# A nanobody against an ascorbate-specific PTS EIIA component

The starting design was a 112-residue nanobody that met its target, the EIIA component of an ascorbate-specific phosphotransferase system from Lacrimispora, with all three CDRs and part of its framework. The structures and outcomes described here were all computed, and none was measured.

Target sequence: MSIINEKCIALRLDASDAQEGIVKAGQVLLQEGYIRQEYIDAMLKNFEKNGPYFAIAPGFAMPHARPEDGVIQSGISLITLKTPVPFGSSNDPVKLIMALATSSDNEHLEFMTKIAGILGKEQVIERLYQCMTADEAMSIINND

Starting nanobody: EVQLVESGGGLVQAGGSLRLSCVASGIDYPLVTQAWYRQPPGNERDWVATIFAGGFSPADSVKGRFTVSRDNAKNTLYLQMNSLEPEDTATYYCWDFFWDIWGQGTLVTVSS

Predicted starting complex, target first:
């Protein structure tokens, strides 16, 4: 079972800064009915207050907020940026953003475990960044 | 319930070393991403380093001096601080990305 809906993958987007990158990653989830607008607002607030803690691997960021901040159903988005942007982290510049929304603590653990598995794959961030189609990205996420 | 407890802080001379520990309890899952933050006296909290998938990403200000490691069997996150400077004086906090929870902090004072 895939943890990501193909429609939640948007490749080679433009973003002028980290905030726009977070917004666009969240808008993918919003458009597909996973979250309300307030969830995007919460992710931006978390970034403003806590800094780039979610920029957790070279070129990769995973913004998220709490279930009560506007999650409708659990899901993740994946976007890549034509021009990588700084988040203020030693992992800068960020070029791949995965927004995470989970509706419960149990689902949060389940999704985080699967994401950790994906990020443990060899060269996975660069492989995902080079994808030109959602099908390519889905193949990397779902397969070894 | 999930809790984080930091330890290992104290007074150390400039140029010295110190190792902080953060023990996580109430956890029955693989630890994935954790981070260290610090709050210097009278200043805002700053990100120090994040550990992920066996590697770590330090802030530029501590790169080459601080390292992060984790003992998964003990659910313990470590911060090894070398070549300490007075500017490293702060309360150090650990944070778990998954649970979005903080420890109580441990004070490190670096004297000239």
């Amino acid at each position: 079972m895939s943890i990501i809906n193909e429609k939640c993958i948007a490749l080679r987007l433009d973003a002028s800064d980290a905030q726009e990158g977070i917004v666009k990653a969240g808008q993918v989830l919003l458009q597909e009915g996973y979250i309300r607008q307030e969830y995007i607002d919460a992710m931006l607030k978390n970034f403003e207050k806590n800094g780039p803690y979610f920029a957790i691997a070279p070129g990769f960021a995973m913004p998220h907020a709490r279930p009560e901040d506007g999650v409708i159903q659990s899901g993740i988005s994946l976007i890549t940026l034509k021009t990588p942007v700084p988040f203020g982290s030693s992992n800068d510049p960020v070029k791949l953003i995965m927004a995470l929304a989970t509706s419960s603590d149990n689902e949060h653990l389940e999704f985080m475990t699967k994401i950790a598995g994906i990020l443990g794959k060899e060269q996975v961030i660069e492989r995902l960044y080079q994808c030109m189609t959602a099908d390519e990205a889905m193949s990397i996420i779902n397969n070894d | 319930e999930v809790q984080l407890v930091e330890s290992g802080g104290g007074l150390v001379q400039a140029g010295g070393s110190l190792r902080l520990s953060c023990v996580a309890s109430g956890i029955d899952y693989p630890l994935v991403t954790q981070a260290w933050y610090r709050q210097p006296p009278g200043n805002e909290r700053d990100w120090v380093a994040t550990i992920f998938a066996g590697g770590f990403s330090p802030a530029d200000s501590v790169k080459g001096r601080f390292t992060v490691s984790r003992d998964n069997a003990k659910n313990t996150l470590y911060l090894q601080m070398n070549s300490l400077e007075p500017e490293d004086t702060a309360t150090y906090y650990c944070w778990d990305f998954f649970w979005d929870i903080w420890g109580q902090g441990t004070l490190v004072t670096v004297s000239s």

Residues are numbered sequentially along each chain, without an antibody numbering scheme. The nanobody's W47, W95 and F97 gathered around target Y53, with W47 also reaching target S89, and F97 reaching H64 and M112. Along the target's helices, binder Y29 lay against L109 and binder F98 against H108 and L109, while binder F52 bridged target I56 and L119. Hydrogen bonds ran from binder Y37 to the backbone of target N50, from binder S57 to target N91, and from the backbone of binder P58 to target S90.

Each candidate was built on the best design so far, called the reference, and judged against it. All mutations were in the nanobody.

## S57G

S57G probably impaired binding. The serine, in CDR2, had hydrogen-bonded to target N91, whereas glycine made no steady contact and the pose shifted. Losing the hydroxyl and loosening the backbone could both have contributed. The starting design remained the reference.

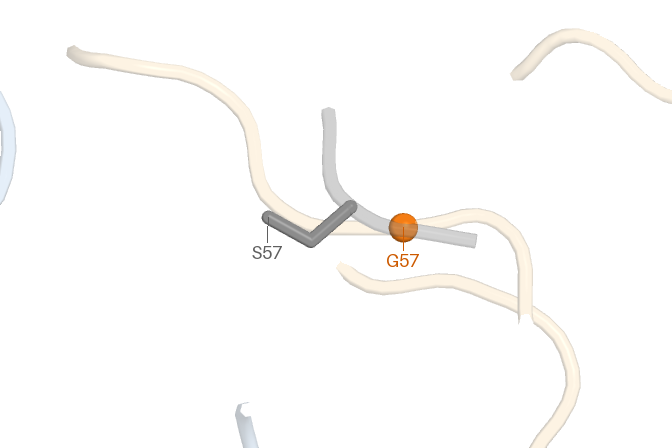
S57G, with the old binder overlaid on the new pose and no target residue near enough to draw; close-ups show old side chains in gray, new ones in orange and target residues in blue. The close-ups each come from a single predicted structure, whose polar contacts are dashed; a bond that most other predictions lack is treated as absent in the text.

## D100E

The predicted effect of D100E on binding was a large reduction. D100, in CDR3, had only grazed target R66, and the glutamate candidate could not be placed with confidence. The charge was conserved and the side chain just one methylene longer, so that faint contact hardly explained the result. The mutation was discarded.

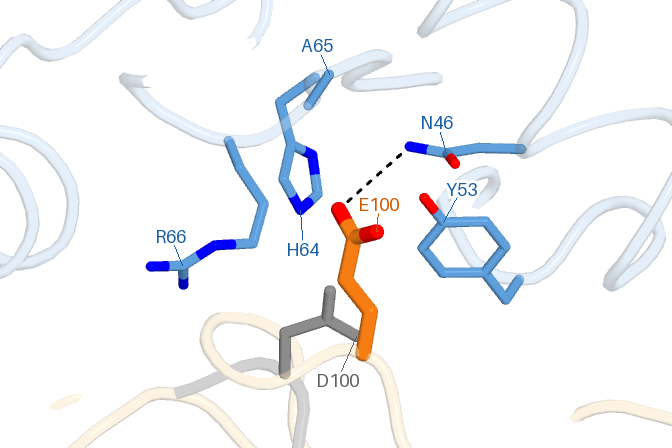
D100E beside target Y53, H64, A65 and R66.

## F52Y

Given F52Y, predicted binding dropped sharply. The CDR2 phenylalanine had rested on target I56 and L119, and no reliable pose emerged with tyrosine. A hydroxyl is costly to bury among aliphatic side chains, which may have been the difficulty. F52 stayed.

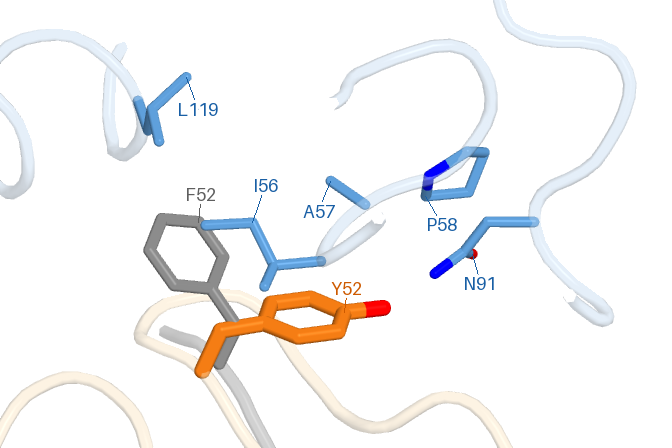
F52Y, overlaid on the earlier pose, near target I56, A57 and L119.

## S57A/P58L

The S57A/P58L candidate's affinity probably sank below the reference. These CDR2 residues had supplied the hydrogen bonds to target N91 and S90. Alanine removed a hydroxyl and leucine released proline's backbone constraint, but the pose was uncertain and neither mutation was tested alone. Both were left behind.

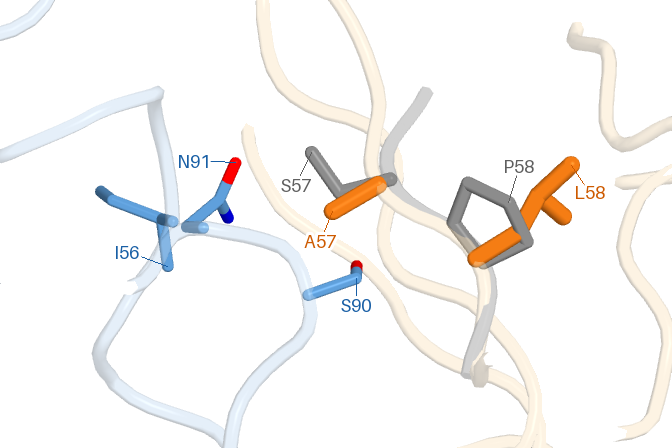
S57A/P58L, overlaid on the earlier pose, with target I56, S90 and N91.

## F98L/D100E

F98L/D100E probably weakened binding. In CDR3, F98 had covered target H108 and L109, next to the glancing contact between binder D100 and target R66. Leucine offers less flat surface than phenylalanine, but the model gave no dependable pose, and D100E had already fared badly alone. The loss could not be assigned to F98L, and the pair was dropped.

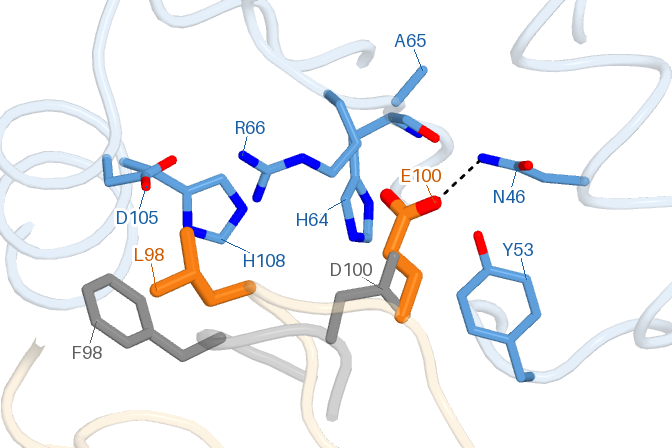
F98L/D100E near target H64, R66, D105 and H108.

## F52D

For F52D, the computed effect on binding was a steep reduction. A small, charged side chain replaced the ring that had spanned target I56 and L119, and the pose became uncertain. Together with the tyrosine result, this suggested that the pocket disfavored polar groups. Phenylalanine was retained.

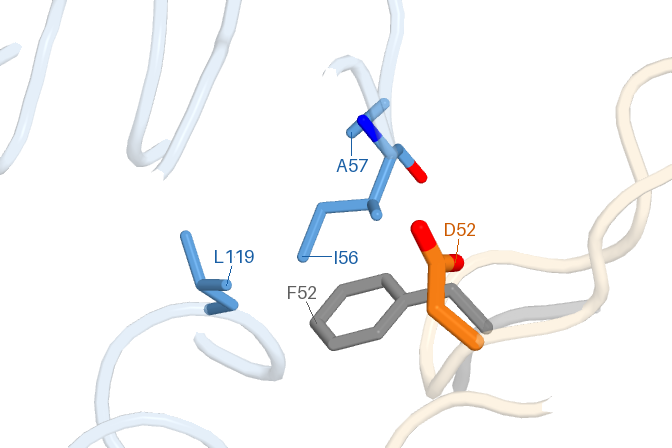
F52D, overlaid on the earlier pose, facing target I56, A57 and L119.

## V32I/D100N

With V32I/D100N, modelled binding fell a long way. V32, in CDR1, had just brushed target M112, as D100 had brushed target R66, and the candidate had no trustworthy pose. Asparagine removed a charge near the arginine, but its effect could not be separated from that of the larger isoleucine. Neither was kept.

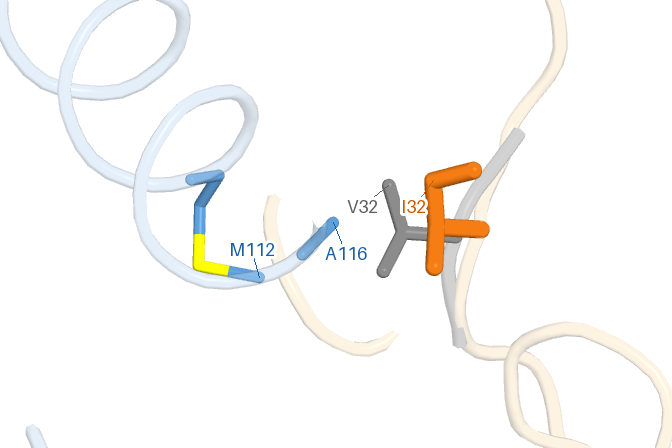
V32I from the V32I/D100N candidate, overlaid on the earlier pose, with target M112 and A116.

## V32W/W95I

The affinity of V32W/W95I probably stayed level with the reference. Tryptophan at 32 extended over target M112 and A116, while isoleucine at 95, in CDR3, gave up the old contact with target Y53. Binder F52 also gained M112, and binder F98 lost L109. Gains and losses may have cancelled, and there was evidently room for a large residue at 32 in this pairing. The reference was unchanged.

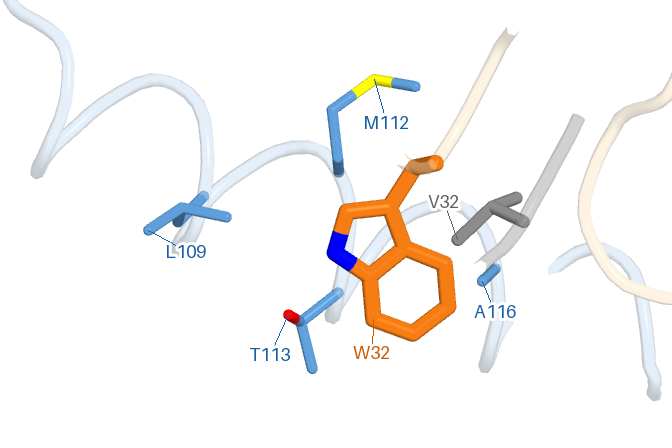
V32W from the V32W/W95I candidate, with target L109, M112, T113 and A116.

## Y29S

Y29S probably impaired binding. The CDR1 tyrosine had leaned on target L109, and with serine the complex was not confidently modelled. So short a polar side chain would be expected to cover the leucine poorly. Y29 stayed.

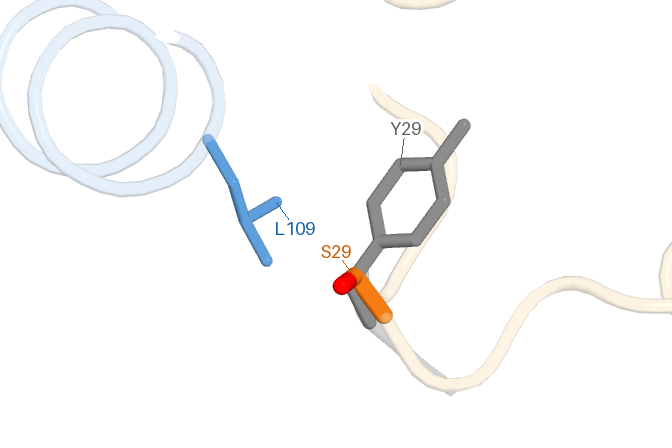
Y29S, overlaid on the earlier pose, next to target L109.

## S57N/F97L

Judged against the reference, S57N/F97L brought a predicted reduction in binding. It altered both the hydrogen-bonding partner of target N91 and the CDR3 ring that touched target Y53, H64 and M112. With no reliable pose, either the bulkier amide or the missing ring could have been responsible. The pair was set aside.

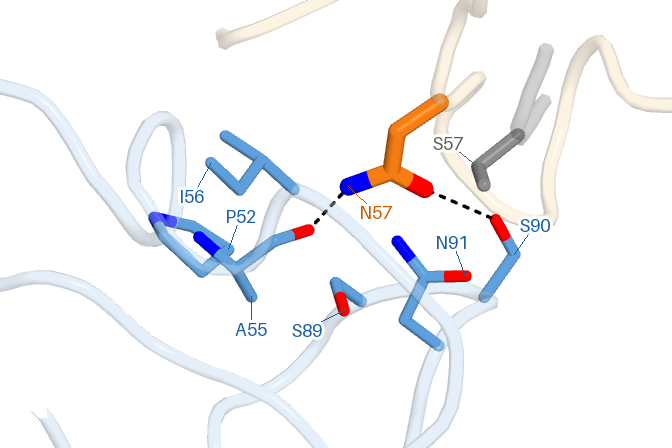
S57N from the S57N/F97L candidate, near target A55, I56, S90 and N91.

## S57I

Predicted binding dropped with S57I. Isoleucine's branched, nonpolar side chain could not reproduce the serine's hydrogen bond to target N91, and the placement was again doubtful. As with glycine, the result pointed to a role for the hydroxyl. The starting design was still the reference.

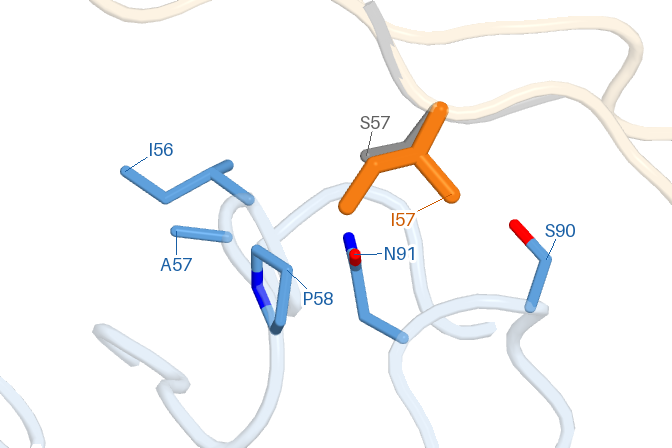
S57I, overlaid on the earlier pose, with target I56, S90 and N91.

## G55F/F56T

The G55F/F56T candidate's affinity probably rose above the reference. Neither CDR2 position had made a steady contact before. Now F55 settled against target L119, T56 still had no regular partner, and binder F52 gained target M112. Moving the aromatic ring one position along seemed to put it within reach of a hydrophobic surface, although the mutations were not tested separately. This candidate became the reference.

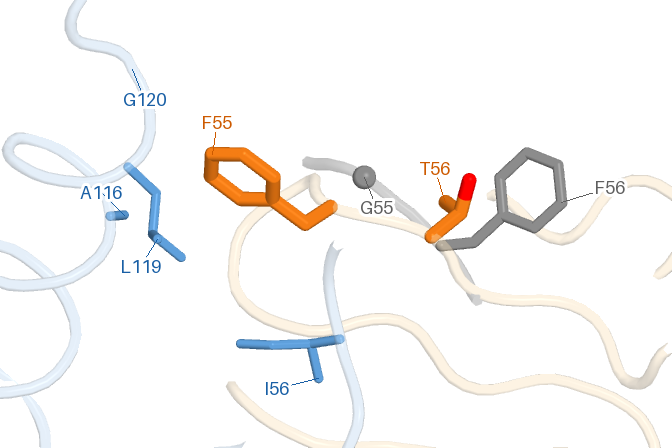
G55F/F56T, with the old binder overlaid on the new pose, near target I56, A116, L119 and G120.

## Y29N/S57Q

Y29N/S57Q probably impaired binding. N29 still touched target L109, so the visible damage lay mainly around position 57. In the new reference, S57 had hydrogen-bonded to the backbone of target A55 and I56 as well as to N91, whereas glutamine merely skimmed N91. Binder W47 also lost target S89, and binder P58 lost its bond to S90. Glutamine was plausibly too long for this niche, though Y29N may have contributed. Neither went forward.

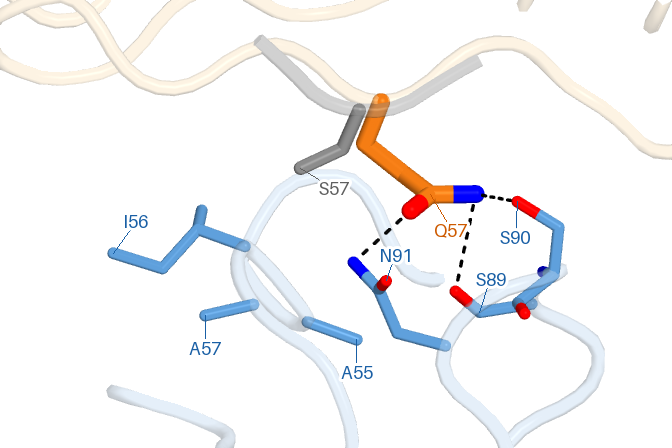
S57Q from the Y29N/S57Q candidate, among target A55, I56, S89, S90 and N91.

## T33Y

The computed effect of T33Y on binding was an improvement. The CDR1 threonine had scarcely reached target Y53 and M112. Tyrosine fitted against Y53, M62, H64 and M112 and hydrogen-bonded to H64, apparently filling space that threonine had left open. Binder Y29 lost target L109 and binder F97 lost target Y53, but the exchange was favorable overall, and T33Y joined the reference.

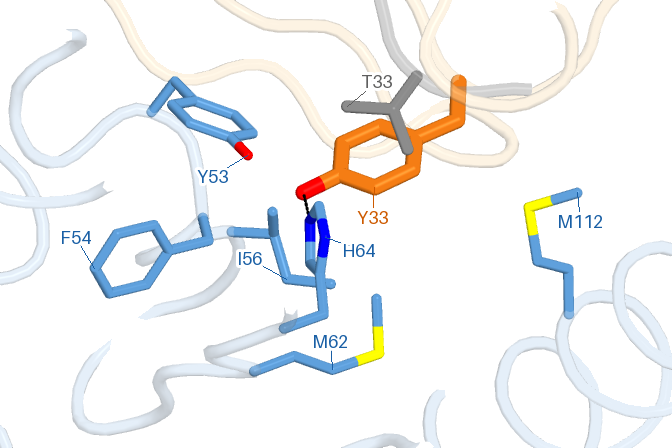
T33Y among target Y53, M62, H64 and M112.

## Y33M

Given Y33M, predicted binding stayed about level. Methionine kept the contacts with target Y53, H64 and M112, but lacked the M62 contact and the hydrogen bond. Binder Y29 regained target L109, while binder F52 lost a contact with target I115. Filling this site with a large, mostly nonpolar side chain therefore seemed to matter more than the bond to H64. The reference kept Y33.

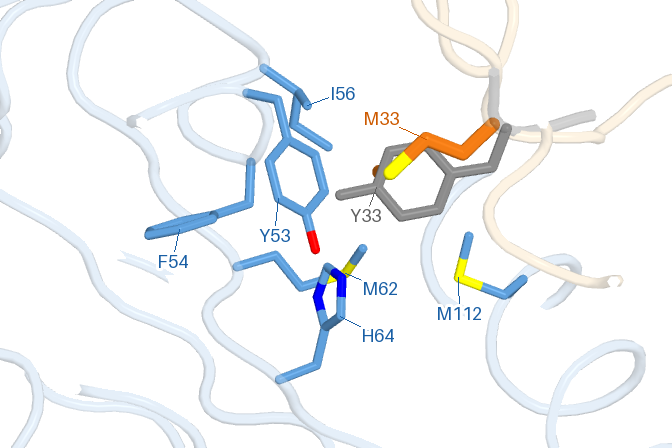
Y33M with target Y53, M62, H64 and M112.

## P58Y

P58Y probably lifted affinity far above the reference. Like proline, the CDR2 tyrosine lay against target S90 and hydrogen-bonded to it through the backbone, but it added a bond between the two main chains. Proline has no amide hydrogen, so replacing it may have allowed this pairing. Leucine would have offered one too, but had been tried only alongside S57A.

The change also reached CDR1, where binder P30 and L31 picked up target L109, and L31 also met M112. Binder Y33 lost its nonpolar contact with target H64, and binder F52 lost I115 and L119. Some of the gain may thus have come from the nanobody reseating itself. P58Y was carried forward.

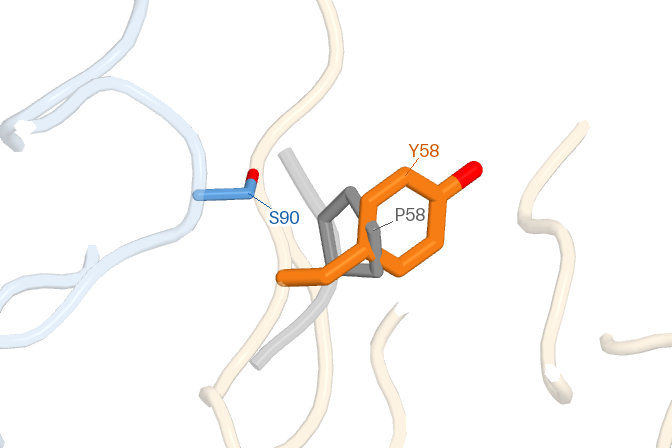
P58Y next to target S90.

## The final design

The best design carried T33Y/G55F/F56T/P58Y. It was predicted to bind far better than the starting nanobody, and its interface was modelled with confidence.

Final nanobody: EVQLVESGGGLVQAGGSLRLSCVASGIDYPLVYQAWYRQPPGNERDWVATIFAGFTSYADSVKGRFTVSRDNAKNTLYLQMNSLEPEDTATYYCWDFFWDIWGQGTLVTVSS

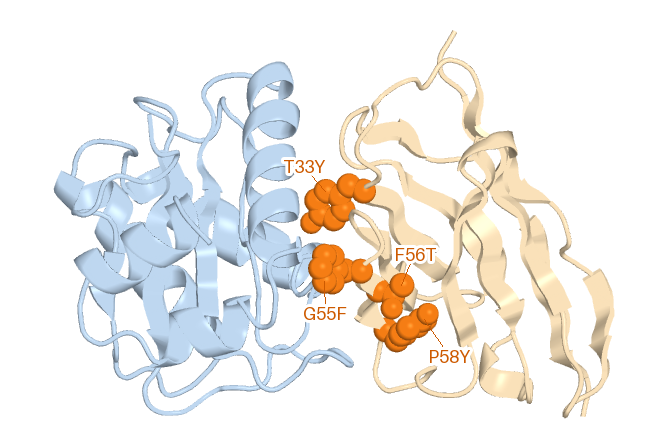
The whole final complex, with the target pale blue, the binder pale orange and the side chains that differ from the start as orange spheres.

## What this target wants from a binder

The predictions favored broad nonpolar coverage of target Y53, M62 and M112. Binder position 33 did best with a large side chain, either tyrosine or methionine, supported by the aromatic W47, W95 and F97. Binder F52 finished against target I56, M62, M112 and A116, with F55 covering A57 and L119. Around target L109, binder Y29, P30, L31 and F98 completed the hydrophobic surface.

The polar edge appeared to call for a precise fit. The models preferred serine at binder 57, bonding to target N91 and the A55 backbone, and tyrosine at 58, pairing main chains with target S90. Binder Y37 and T50 bonded to the backbone of target N50 and Y53, respectively, and binder D100 ended in a salt bridge with target R66.

The predictions argued against polar replacements for binder F52, against shrinking Y29 to serine, and against lengthening D100 to glutamate. Every candidate that replaced S57 also fared worse, so the computed results favored leaving that serine in place and adding nonpolar bulk where the binder fell short of the target's surface.